Antibody Fv design against a Clostridium ACT domain-containing protein

Target, the ACT domain-containing protein: MYKTISAKVEHGIDALVRVTNTLRRKEFKIKGLVMTEVEIDGYSDLRITIEEYSNLGIEQAMMQLRKIINVYEIEEVKVEIAAPQVMI

Starting Fv (each chain numbered sequentially; HC marks heavy-chain residues, LC light-chain residues, and the rest are the target's): VH: EVQLQQSGAELVRPGASVKLSCKASGYTFIDYLMHWVKQTPVHGLEWIGAIVPGVGVQVYNQKFKGKATLTADISSTTAYMELRSLTSEDSAVYFCISTNDEDDIDYWGQGTTLTVSS VL: DIVMTQSPSSLAVSAGEKVTLSCKSSQSLLGKRSKINLLAWYQQKPGLSPTLLIYWASNRASGVPDRFTGSGSGTDFTLTITSVQAEDLAVYYCKQSLYLSTFGGGTKLEIK

Modelled complex:
């Protein structure tokens, strides 16, 4: 089952490797990732789609991301968006 | 020590494609972000995009979408950038850059000169 | 896009002199949560690739001499070289990394 996490990140490009390494080292299956710039507040919106399997689900993934200081407002996307994400 | 060895100079015709390589050593390849930058006298340094080799995810500067394609081969610790539909405006020095997941410290390759001429 | 403006575009000084290079961004580079200014300085000697001098506005990279000092916050940043050496002949670039990466146009430093 695919589940999507929404988060905000500061220092978006370098935070990307920190986020993906955190999940990869814990053996989460990352199926998609979209990052979009929000210039007004100096952060990026990050969406990560994972495939849940075994005991590695979205709650465990969000718990790992909460350990990263410049990743915040971490939430599960409860409604799947049918249109593809577009990066600017 | 971290080292990035880039492929040699390229002389190509307009309309062709070229694939530049960046061989990494001295660190755990999948733990670092790989960036690519273009340098010309007119535009200076321009960030092209980055790849996360551990998961194969890319982020591109919008200006270079459709022009550049970033890939990585984990087994050879080599990152690649393919540039398609080459024009004289693609003539530049291209750098690969490796950044760890802890801070803003980065390491630059030596650069590859691409010349597109008819 | 965040625009980075460097000044002067070039200058020439005698060895031992103090120089100050300016970098200004079109918006604040201060991370609201991290309190880190996401600004770096690079040195590019003739014929070579850029090398990192300063990260997070004021932190010297490993091996960078103490004569290089980064300062500033928000939108206004300065690289100071307190006793210029002949080997400091280079173009100096600033870069923001708050969102994507944007470089300044560079400052060419020449030694008389």
């Amino acid at each position: 089952m695919y589940k999507t996490i929404s988060a905000k990140v500061e220092h978006g490009i370098d935070a990307l490797v920190r986020v993906t390494n955190t999940l990869r080292r814990k053996e989460f299956k990352i199926k998609g990732l979209v990052m979009t710039e929000v210039e007004i507040d100096g952060y990026s919106d990050l969406r990560i789609t994972i495939e849940e399997y075994s005991n590695l689900g979205i709650e465990q993934a969000m718990m790992q991301l909460r350990k990263i200081i410049n990743v915040y407002e971490i939430e599960e996307v409860k409604v799947e968006i049918a249109a593809p994400q577009v990066m600017i | 020590e971290v080292q990035l060895q880039q492929s040699g100079a390229e002389l190509v015709r307009p309309g062709a494609s070229v694939k530049l390589s960046c061989k990494a050593s001295g660190y755990t390849f999948i733990d670092y972000l790989m960036h690519w930058v273009k340098q010309t006298p007119v535009h200076g340094l321009e960030w092209i995009g980055a790849i996360v080799p551990g998961v194969g995810v890319q982020v591109y500067n919008q200006k270079f979408k459709g022009k550049a394609t970033l890939t990585a081969d984990i087994s050879s610790t080599t990152a690649y950038m393919e540039l398609r539909s080459l024009t004289s405006e693609d003539s530049a020095v291209y750098f690969c850059i490796s950044t760890n997941d802890e801070d803003d410290i980065d390491y630059w390759g030596q650069g590859t000169t691409l010349t597109v001429s008819s | 896009d965040i625009v980075m403006t460097q000044s002067p575009s070039s200058l020439a000084v005698s060895a031992g002199e103090k120089v100050t290079l300016s970098c200004k961004s079109s918006q604040s580079l201060l991370g609201k949560r991290s309190k880190i200014n996401l600004l770096a300085w690079y040195q590019q000697k003739p014929g070579l690739s850029p090398t990192l001098l300063i990260y997070w506005a004021s932190n010297r990279a490993s091996g960078v001499p103490d004569r290089f000092t980064g300062s500033g916050s928000g939108t206004d940043f300065t690289l100071t070289i307190t006793s210029v050496q002949a080997e400091d002949l280079a173009v100096y670039y600033c870069k923001q990394s708050l969102y994507l990466s944007t470089f300044g146009g560079g400052t060419k430093l020449e030694i008389k």

Every structure here is predicted, and every binding outcome is computed from those structures rather than measured.

1. Mutant HC Ala50→Leu, HC Asp101→Tyr, LC Tyr99→Lys: predicted target binding is greatly diminished. In the starting design, HC Asp101 lies against Val17 and Arg18, hydrogen-bonds to Asn21 and pairs with Arg25. Tyrosine cannot supply that negative charge, but the variant has no reliable bound model, so the cause remains open. The starting design remains the incumbent, the best so far.

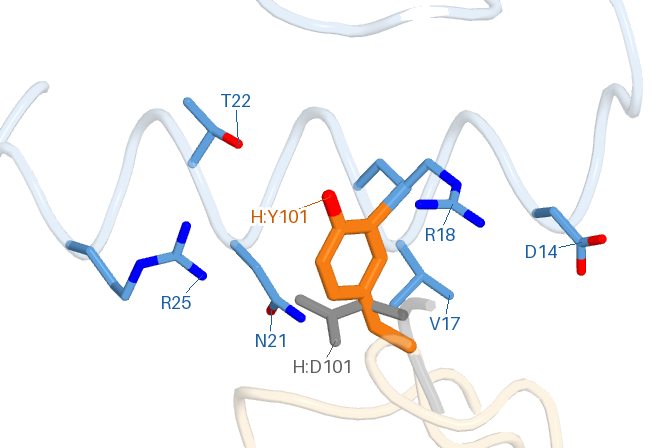
HC Asp101→Tyr near Val17, Arg18, Asn21 and Arg25, with the old side chain gray, the new one orange and target residues blue. In every panel, a dashed line is a polar contact in that particular model; the text counts only contacts that most of the models share.

2. The HC Asp31→Leu, HC Gly54→Asp, LC Lys32→His and LC Arg33→Lys substitutions sharply reduce predicted affinity. The incumbent has salt bridges from HC Asp31 to Arg24 and Arg25, and from LC Lys32 to Asp41. Removing those binder charges may be costly, although the new complex is too uncertain to inspect.

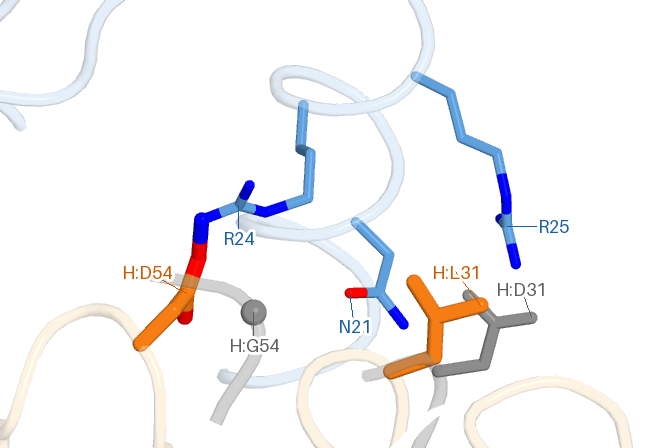
HC Asp31→Leu and HC Gly54→Asp beside Asn21, Arg24 and Arg25.

3. The HC Gly54→Ala, LC Arg33→Lys, LC Leu100→Ser variant is expected to bind more strongly than the incumbent. The added methyl of HC Ala54 rests on Arg24, which glycine only grazes. LC Lys33 keeps the contacts with Glu10 and Tyr72, while LC Ser100 gives up packing against Ile13. The extra nonpolar contact at Arg24 plausibly helps, and all three substitutions carry forward.

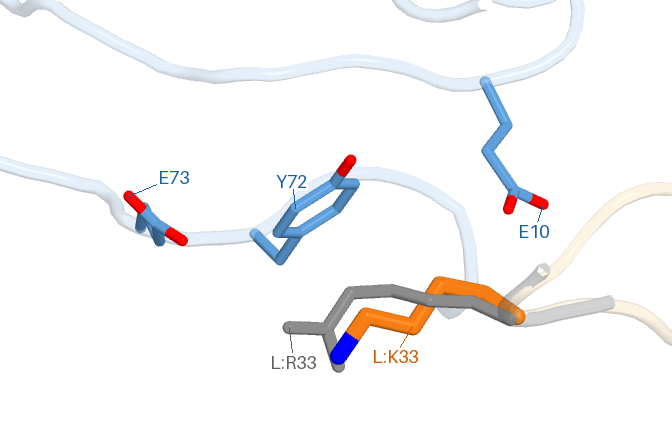
LC Arg33→Lys with Glu10 and Tyr72.

4. HC Ile30→Tyr, HC Val57→Trp, LC Gly31→Asn and LC Lys33→Tyr on the target: a large predicted impairment. The original residues sit by Arg24, target Leu33, Glu10 and Tyr72. Every replacement is bulkier, so crowding is possible, but no trustworthy pose is available to confirm it.

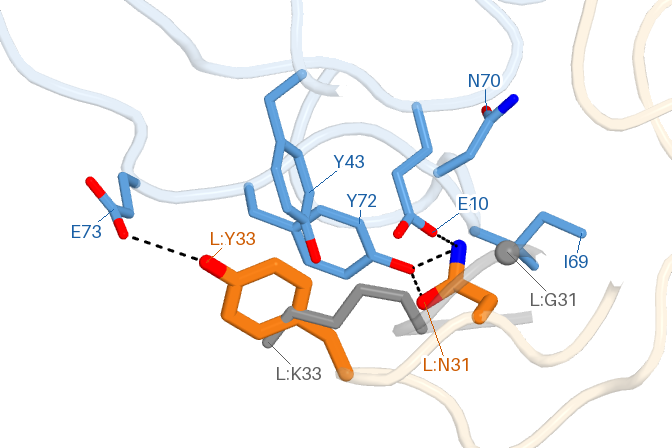
LC Lys33→Tyr and LC Gly31→Asn near Glu10, Asn70 and Tyr72.

5. With HC Val57→Met, LC Gly31→Arg and LC Leu38→Thr in place, modelled binding falls. Methionine reaches Leu16 as well as target Leu33, arginine engages Glu10, His11 and Gly42, and threonine still meets His11. HC Ile30, however, loses its backbone hydrogen bond to Arg24. The contacts, mostly gains, do not readily explain the decline.

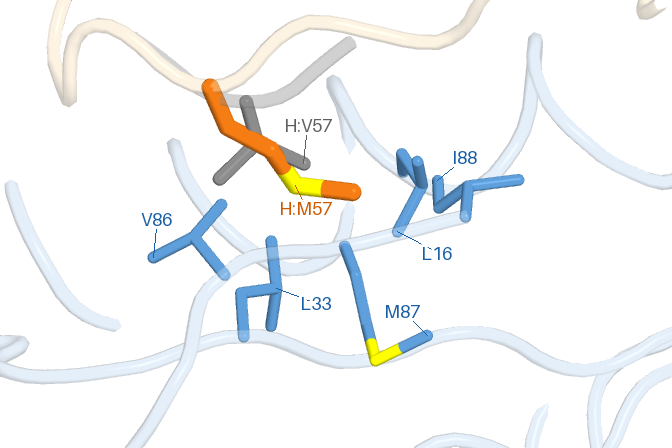
HC Val57→Met among target Leu16, Leu33 and Met87.

6. The combination of HC Ile30→Thr, LC Lys33→Arg and LC Ser100→Gly is about neutral for predicted binding. Threonine trades packing against Arg24 for a hydrogen bond, and glycine makes a backbone hydrogen bond to Glu37. Arginine meets Glu10 and Tyr72 just as lysine does, suggesting that either long, basic side chain serves. The incumbent stays.

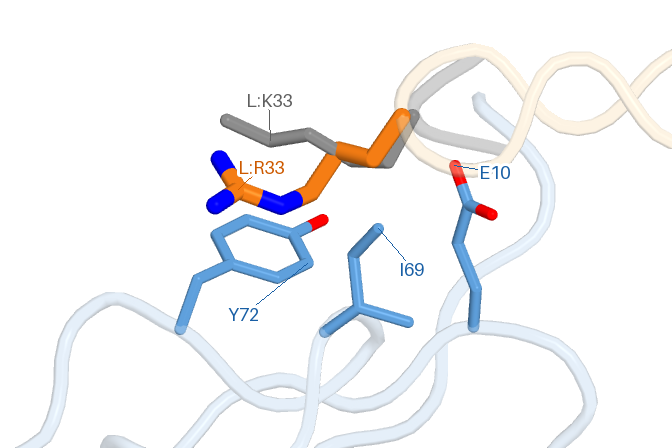
LC Lys33→Arg beside Glu10, Ile69 and Tyr72.

7. Mutant HC Leu33→Met, LC Leu98→Arg: computed target binding is enhanced. Flexible, unbranched methionine keeps Ile13 and Val17 and adds Leu16, perhaps fitting this hydrophobic helix face better. LC Arg98 loses a backbone hydrogen bond with His11 and only brushes the target, including acidic Asp41. Their effects cannot be separated, and both enter the incumbent.

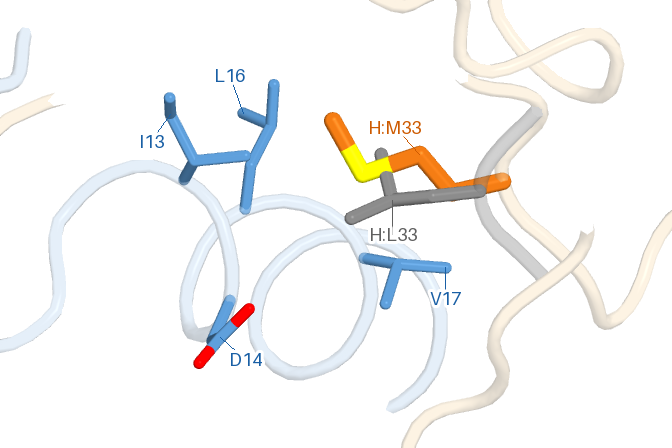
HC Leu33→Met with Ile13, Leu16 and Val17.

8. The HC Met33→Phe, HC Val59→Leu, LC Ser97→Gly and LC Arg98→Met substitutions greatly reduce modelled affinity. Both HC positions lose Ile13. Phenylalanine reaches Thr20, which HC Val55 no longer contacts, and HC Asp31 loses its bridge to Arg25. A rigid ring may seat poorly against the helix, though the other changes could also be responsible.

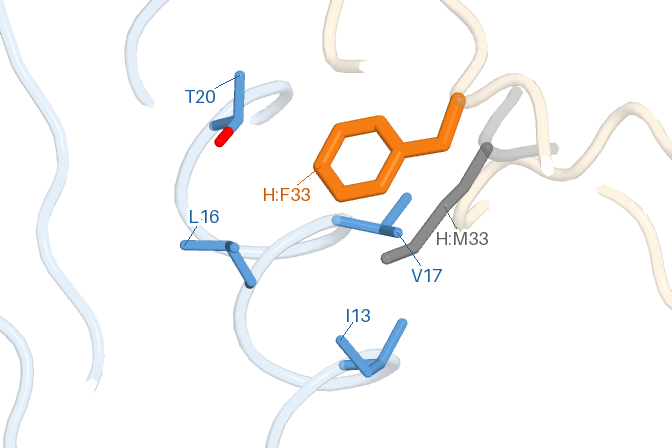
HC Met33→Phe near Ile13, Leu16, Val17 and Thr20.

9. The HC Ile30→His, HC Asp101→Ser variant is expected to bind more weakly than the incumbent. Histidine adds a hydrogen bond to Arg24. Serine still contacts Val17, Arg18 and Asn21, but loses the backbone hydrogen bond to Arg18 and the salt bridge to Arg25. HC Glu102 takes up that bridge, apparently without fully replacing the aspartate.

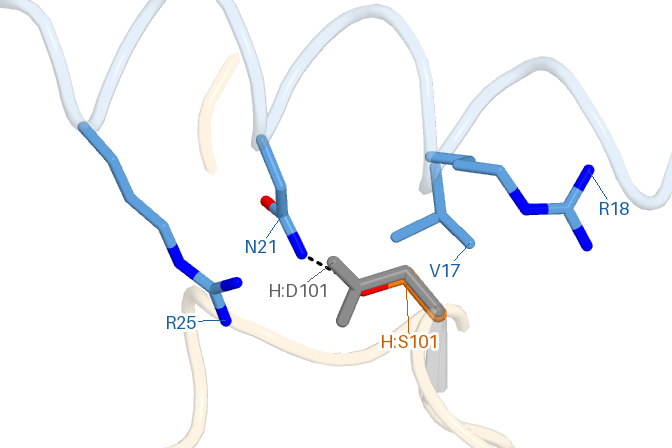
HC Asp101→Ser with Val17, Arg18, Asn21 and Arg25.

10. HC Ile30→Thr, LC Lys32→Pro, LC Leu38→Gly and LC Ser101→Tyr on the target: a predicted improvement. Where serine scarcely reaches Ile13, tyrosine lies against Ile13 and Asp14 and hydrogen-bonds to the latter, a plausible match for this mixed nonpolar and polar patch. Threonine keeps the backbone bond to Arg24, proline rests on Glu10, and LC Arg98 meets His11 as LC Gly38 largely leaves it. All four carry forward, despite lost bridges from LC Lys32 to Asp41 and HC Asp31 to Arg25.

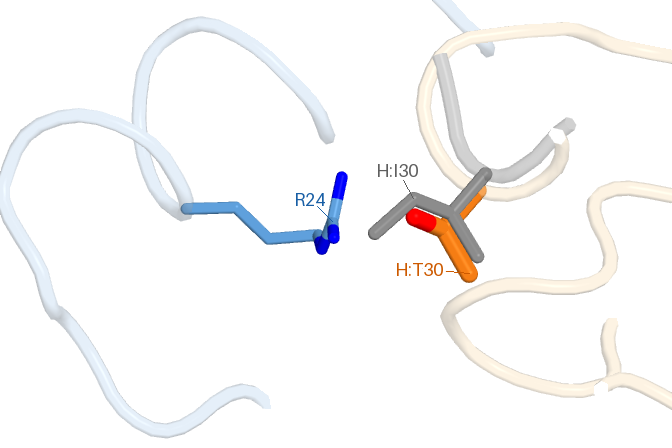
HC Ile30→Thr beside Arg24.

11. With HC Val52→Ile, HC Ala54→Asp and LC Pro32→Val in place, predicted binding falls. Isoleucine retains Leu16, aspartate adds a salt bridge to Arg24, and valine exchanges packing against Glu10 for a backbone hydrogen bond. These contacts leave the drop unexplained. Stripping water from the new charge, or losing proline's rigidity, might outweigh the gains.

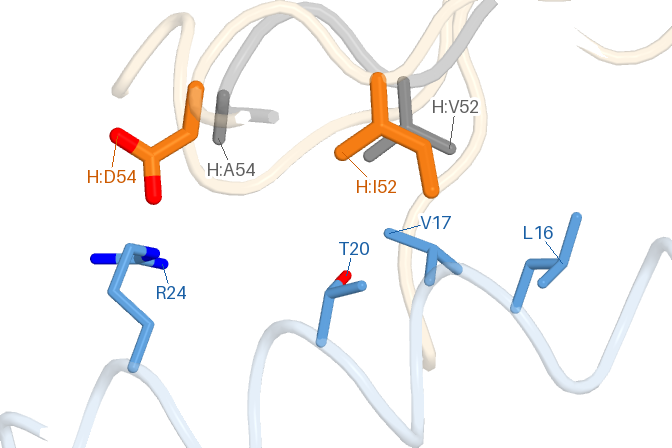
HC Val52→Ile and HC Ala54→Asp near Leu16, Thr20 and Arg24.

12. The pair LC Leu29→Ile and LC Ile36→Leu is roughly neutral for computed binding. Both original residues only skim His11. LC Leu36 gains a backbone hydrogen bond to it, but swapping isomers at the fringe of the interface seems to matter little. Neither is kept.

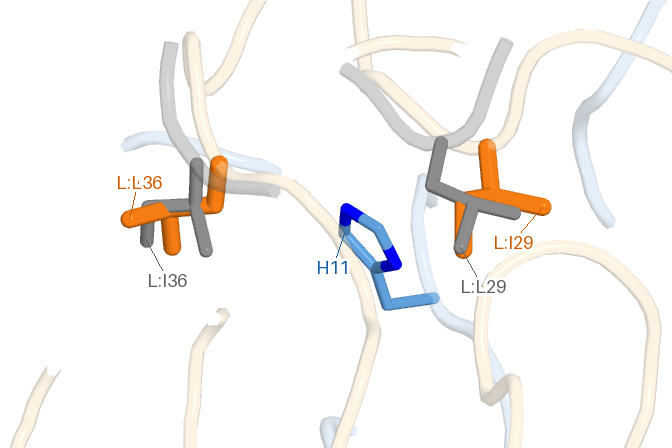
LC Ile36→Leu and LC Leu29→Ile around His11.

13. Mutant HC Ala54→Asp, HC Val57→Trp, LC Pro32→His: predicted target binding is severely diminished. Aspartate bridges to Arg24 but stops packing there. Tryptophan gains Leu16 and Met35 while leaving Met87. Histidine makes a backbone bond to Glu10, and LC Ser34 loses its hydrogen bond to His11. Rounds 4 and 5 also enlarge HC Val57 and fare poorly, which suggests a size limit without isolating one.

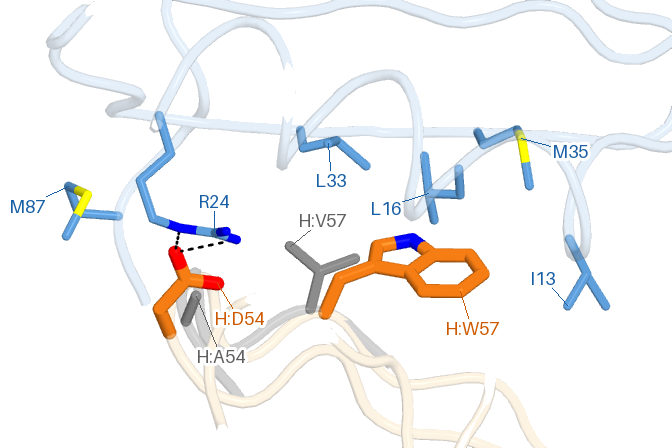
HC Val57→Trp and HC Ala54→Asp with target Leu16, Arg24, Leu33, Met35 and Met87.

14. The HC Asp31→Glu and LC Tyr99→Ser substitutions are about neutral with respect to predicted affinity. The longer acid keeps the backbone bond to Asn21 but loses the Arg24 bridge. Serine trades contact with Gly42 for a hydrogen bond to Glu37. New LC hydrogen bonds may offset the losses, and the incumbent stands.

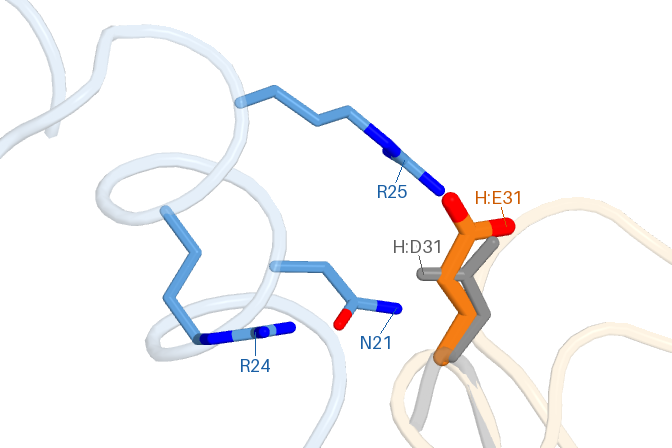
HC Asp31→Glu near Asn21, Arg24 and Arg25.

15. The LC Gly31→Lys, LC Ser34→Gly, LC Arg98→Ile, LC Tyr101→Glu variant is expected to bind far more weakly than the incumbent. Glycine forfeits serine's hydrogen bonds to Glu10 and His11, and isoleucine hardly reaches His11. LC Lys31 meets Glu10, but LC Lys33 loses it. Glutamate replaces tyrosine's packing and hydrogen bond with a negative charge near Asp14, probably adding repulsion.

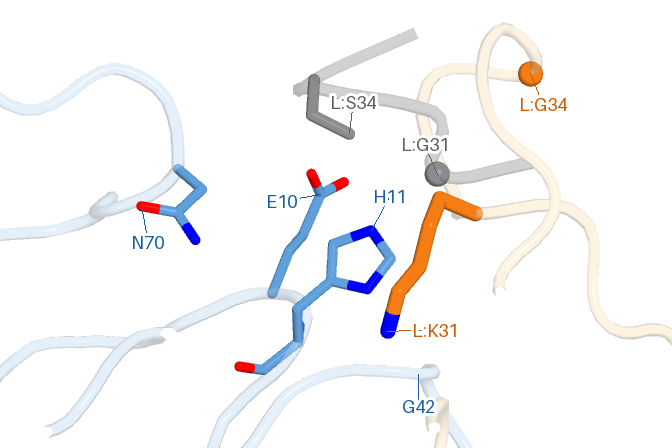
LC Gly31→Lys and LC Ser34→Gly beside Glu10 and His11.

16. HC Ala54→Gly, HC Gln58→Lys, LC Ser34→Thr and LC Arg98→Leu on the target: a predicted impairment. Glycine surrenders the packing against Arg24. Threonine holds Glu10 and adds Asn70 but loses the His11 hydrogen bond, while leucine swaps His11 packing for a backbone bond. HC position 58 makes no lasting contact either way, so the changes around Arg24 and His11 are likelier causes.

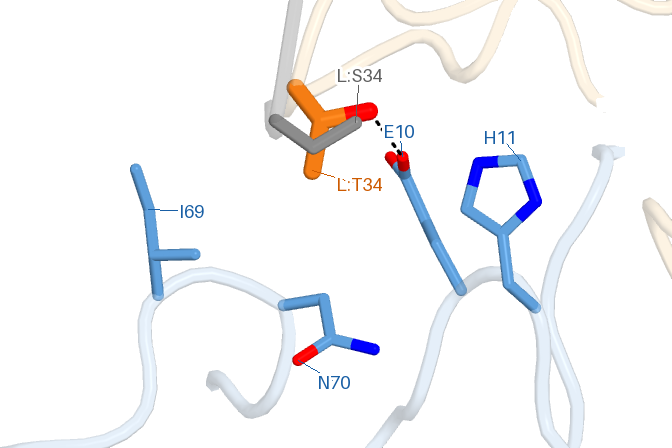
LC Ser34→Thr with Glu10, His11 and Asn70.

The best design overall is the round 10 incumbent, which accumulates the substitutions of rounds 3, 7 and 10. Its modelled interface is confident, and its predicted binding is far better than that of the starting Fv.

Final sequence: VH: EVQLQQSGAELVRPGASVKLSCKASGYTFTDYMMHWVKQTPVHGLEWIGAIVPAVGVQVYNQKFKGKATLTADISSTTAYMELRSLTSEDSAVYFCISTNDEDDIDYWGQGTTLTVSS VL: DIVMTQSPSSLAVSAGEKVTLSCKSSQSLLGPKSKINGLAWYQQKPGLSPTLLIYWASNRASGVPDRFTGSGSGTDFTLTITSVQAEDLAVYYCKQSRYSYTFGGGTKLEIK

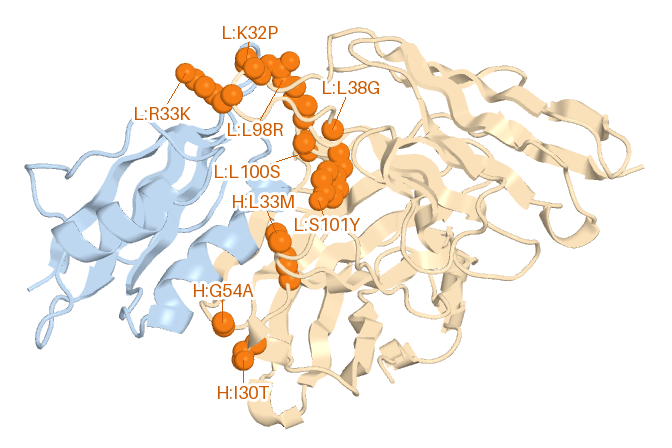
The whole final complex, with the target pale blue, the binder pale orange and side chains that differ from the start as orange spheres.

Because every round changes several residues, the preferences of single positions are inferences. Against the hydrophobic face formed by Ile13, Leu16 and Val17 and its surroundings, the predictions favor flexible HC Met33 and compact valines at HC 52, 55, 57 and 59, alongside framework HC Trp47. At basic Arg24 and Arg25 they favor acids at HC 31 and HC 101, with a small nonpolar alanine at HC 54. Around Glu10 and His11 they favor LC Pro32, lysine or arginine at LC 33, the small hydroxyl of LC Ser34, and LC Arg98. At Ile13 and Asp14 they favor the ring and hydroxyl of LC Tyr101, with LC Ser97 also bonding to Asp14.

The predictions disfavor designs with an aromatic ring at HC 33, extra bulk at HC 57 or LC 31, aspartate at HC 54, an acid facing Asp14, or neutral replacements for HC Asp31 and HC Asp101, even where such a change creates a new contact.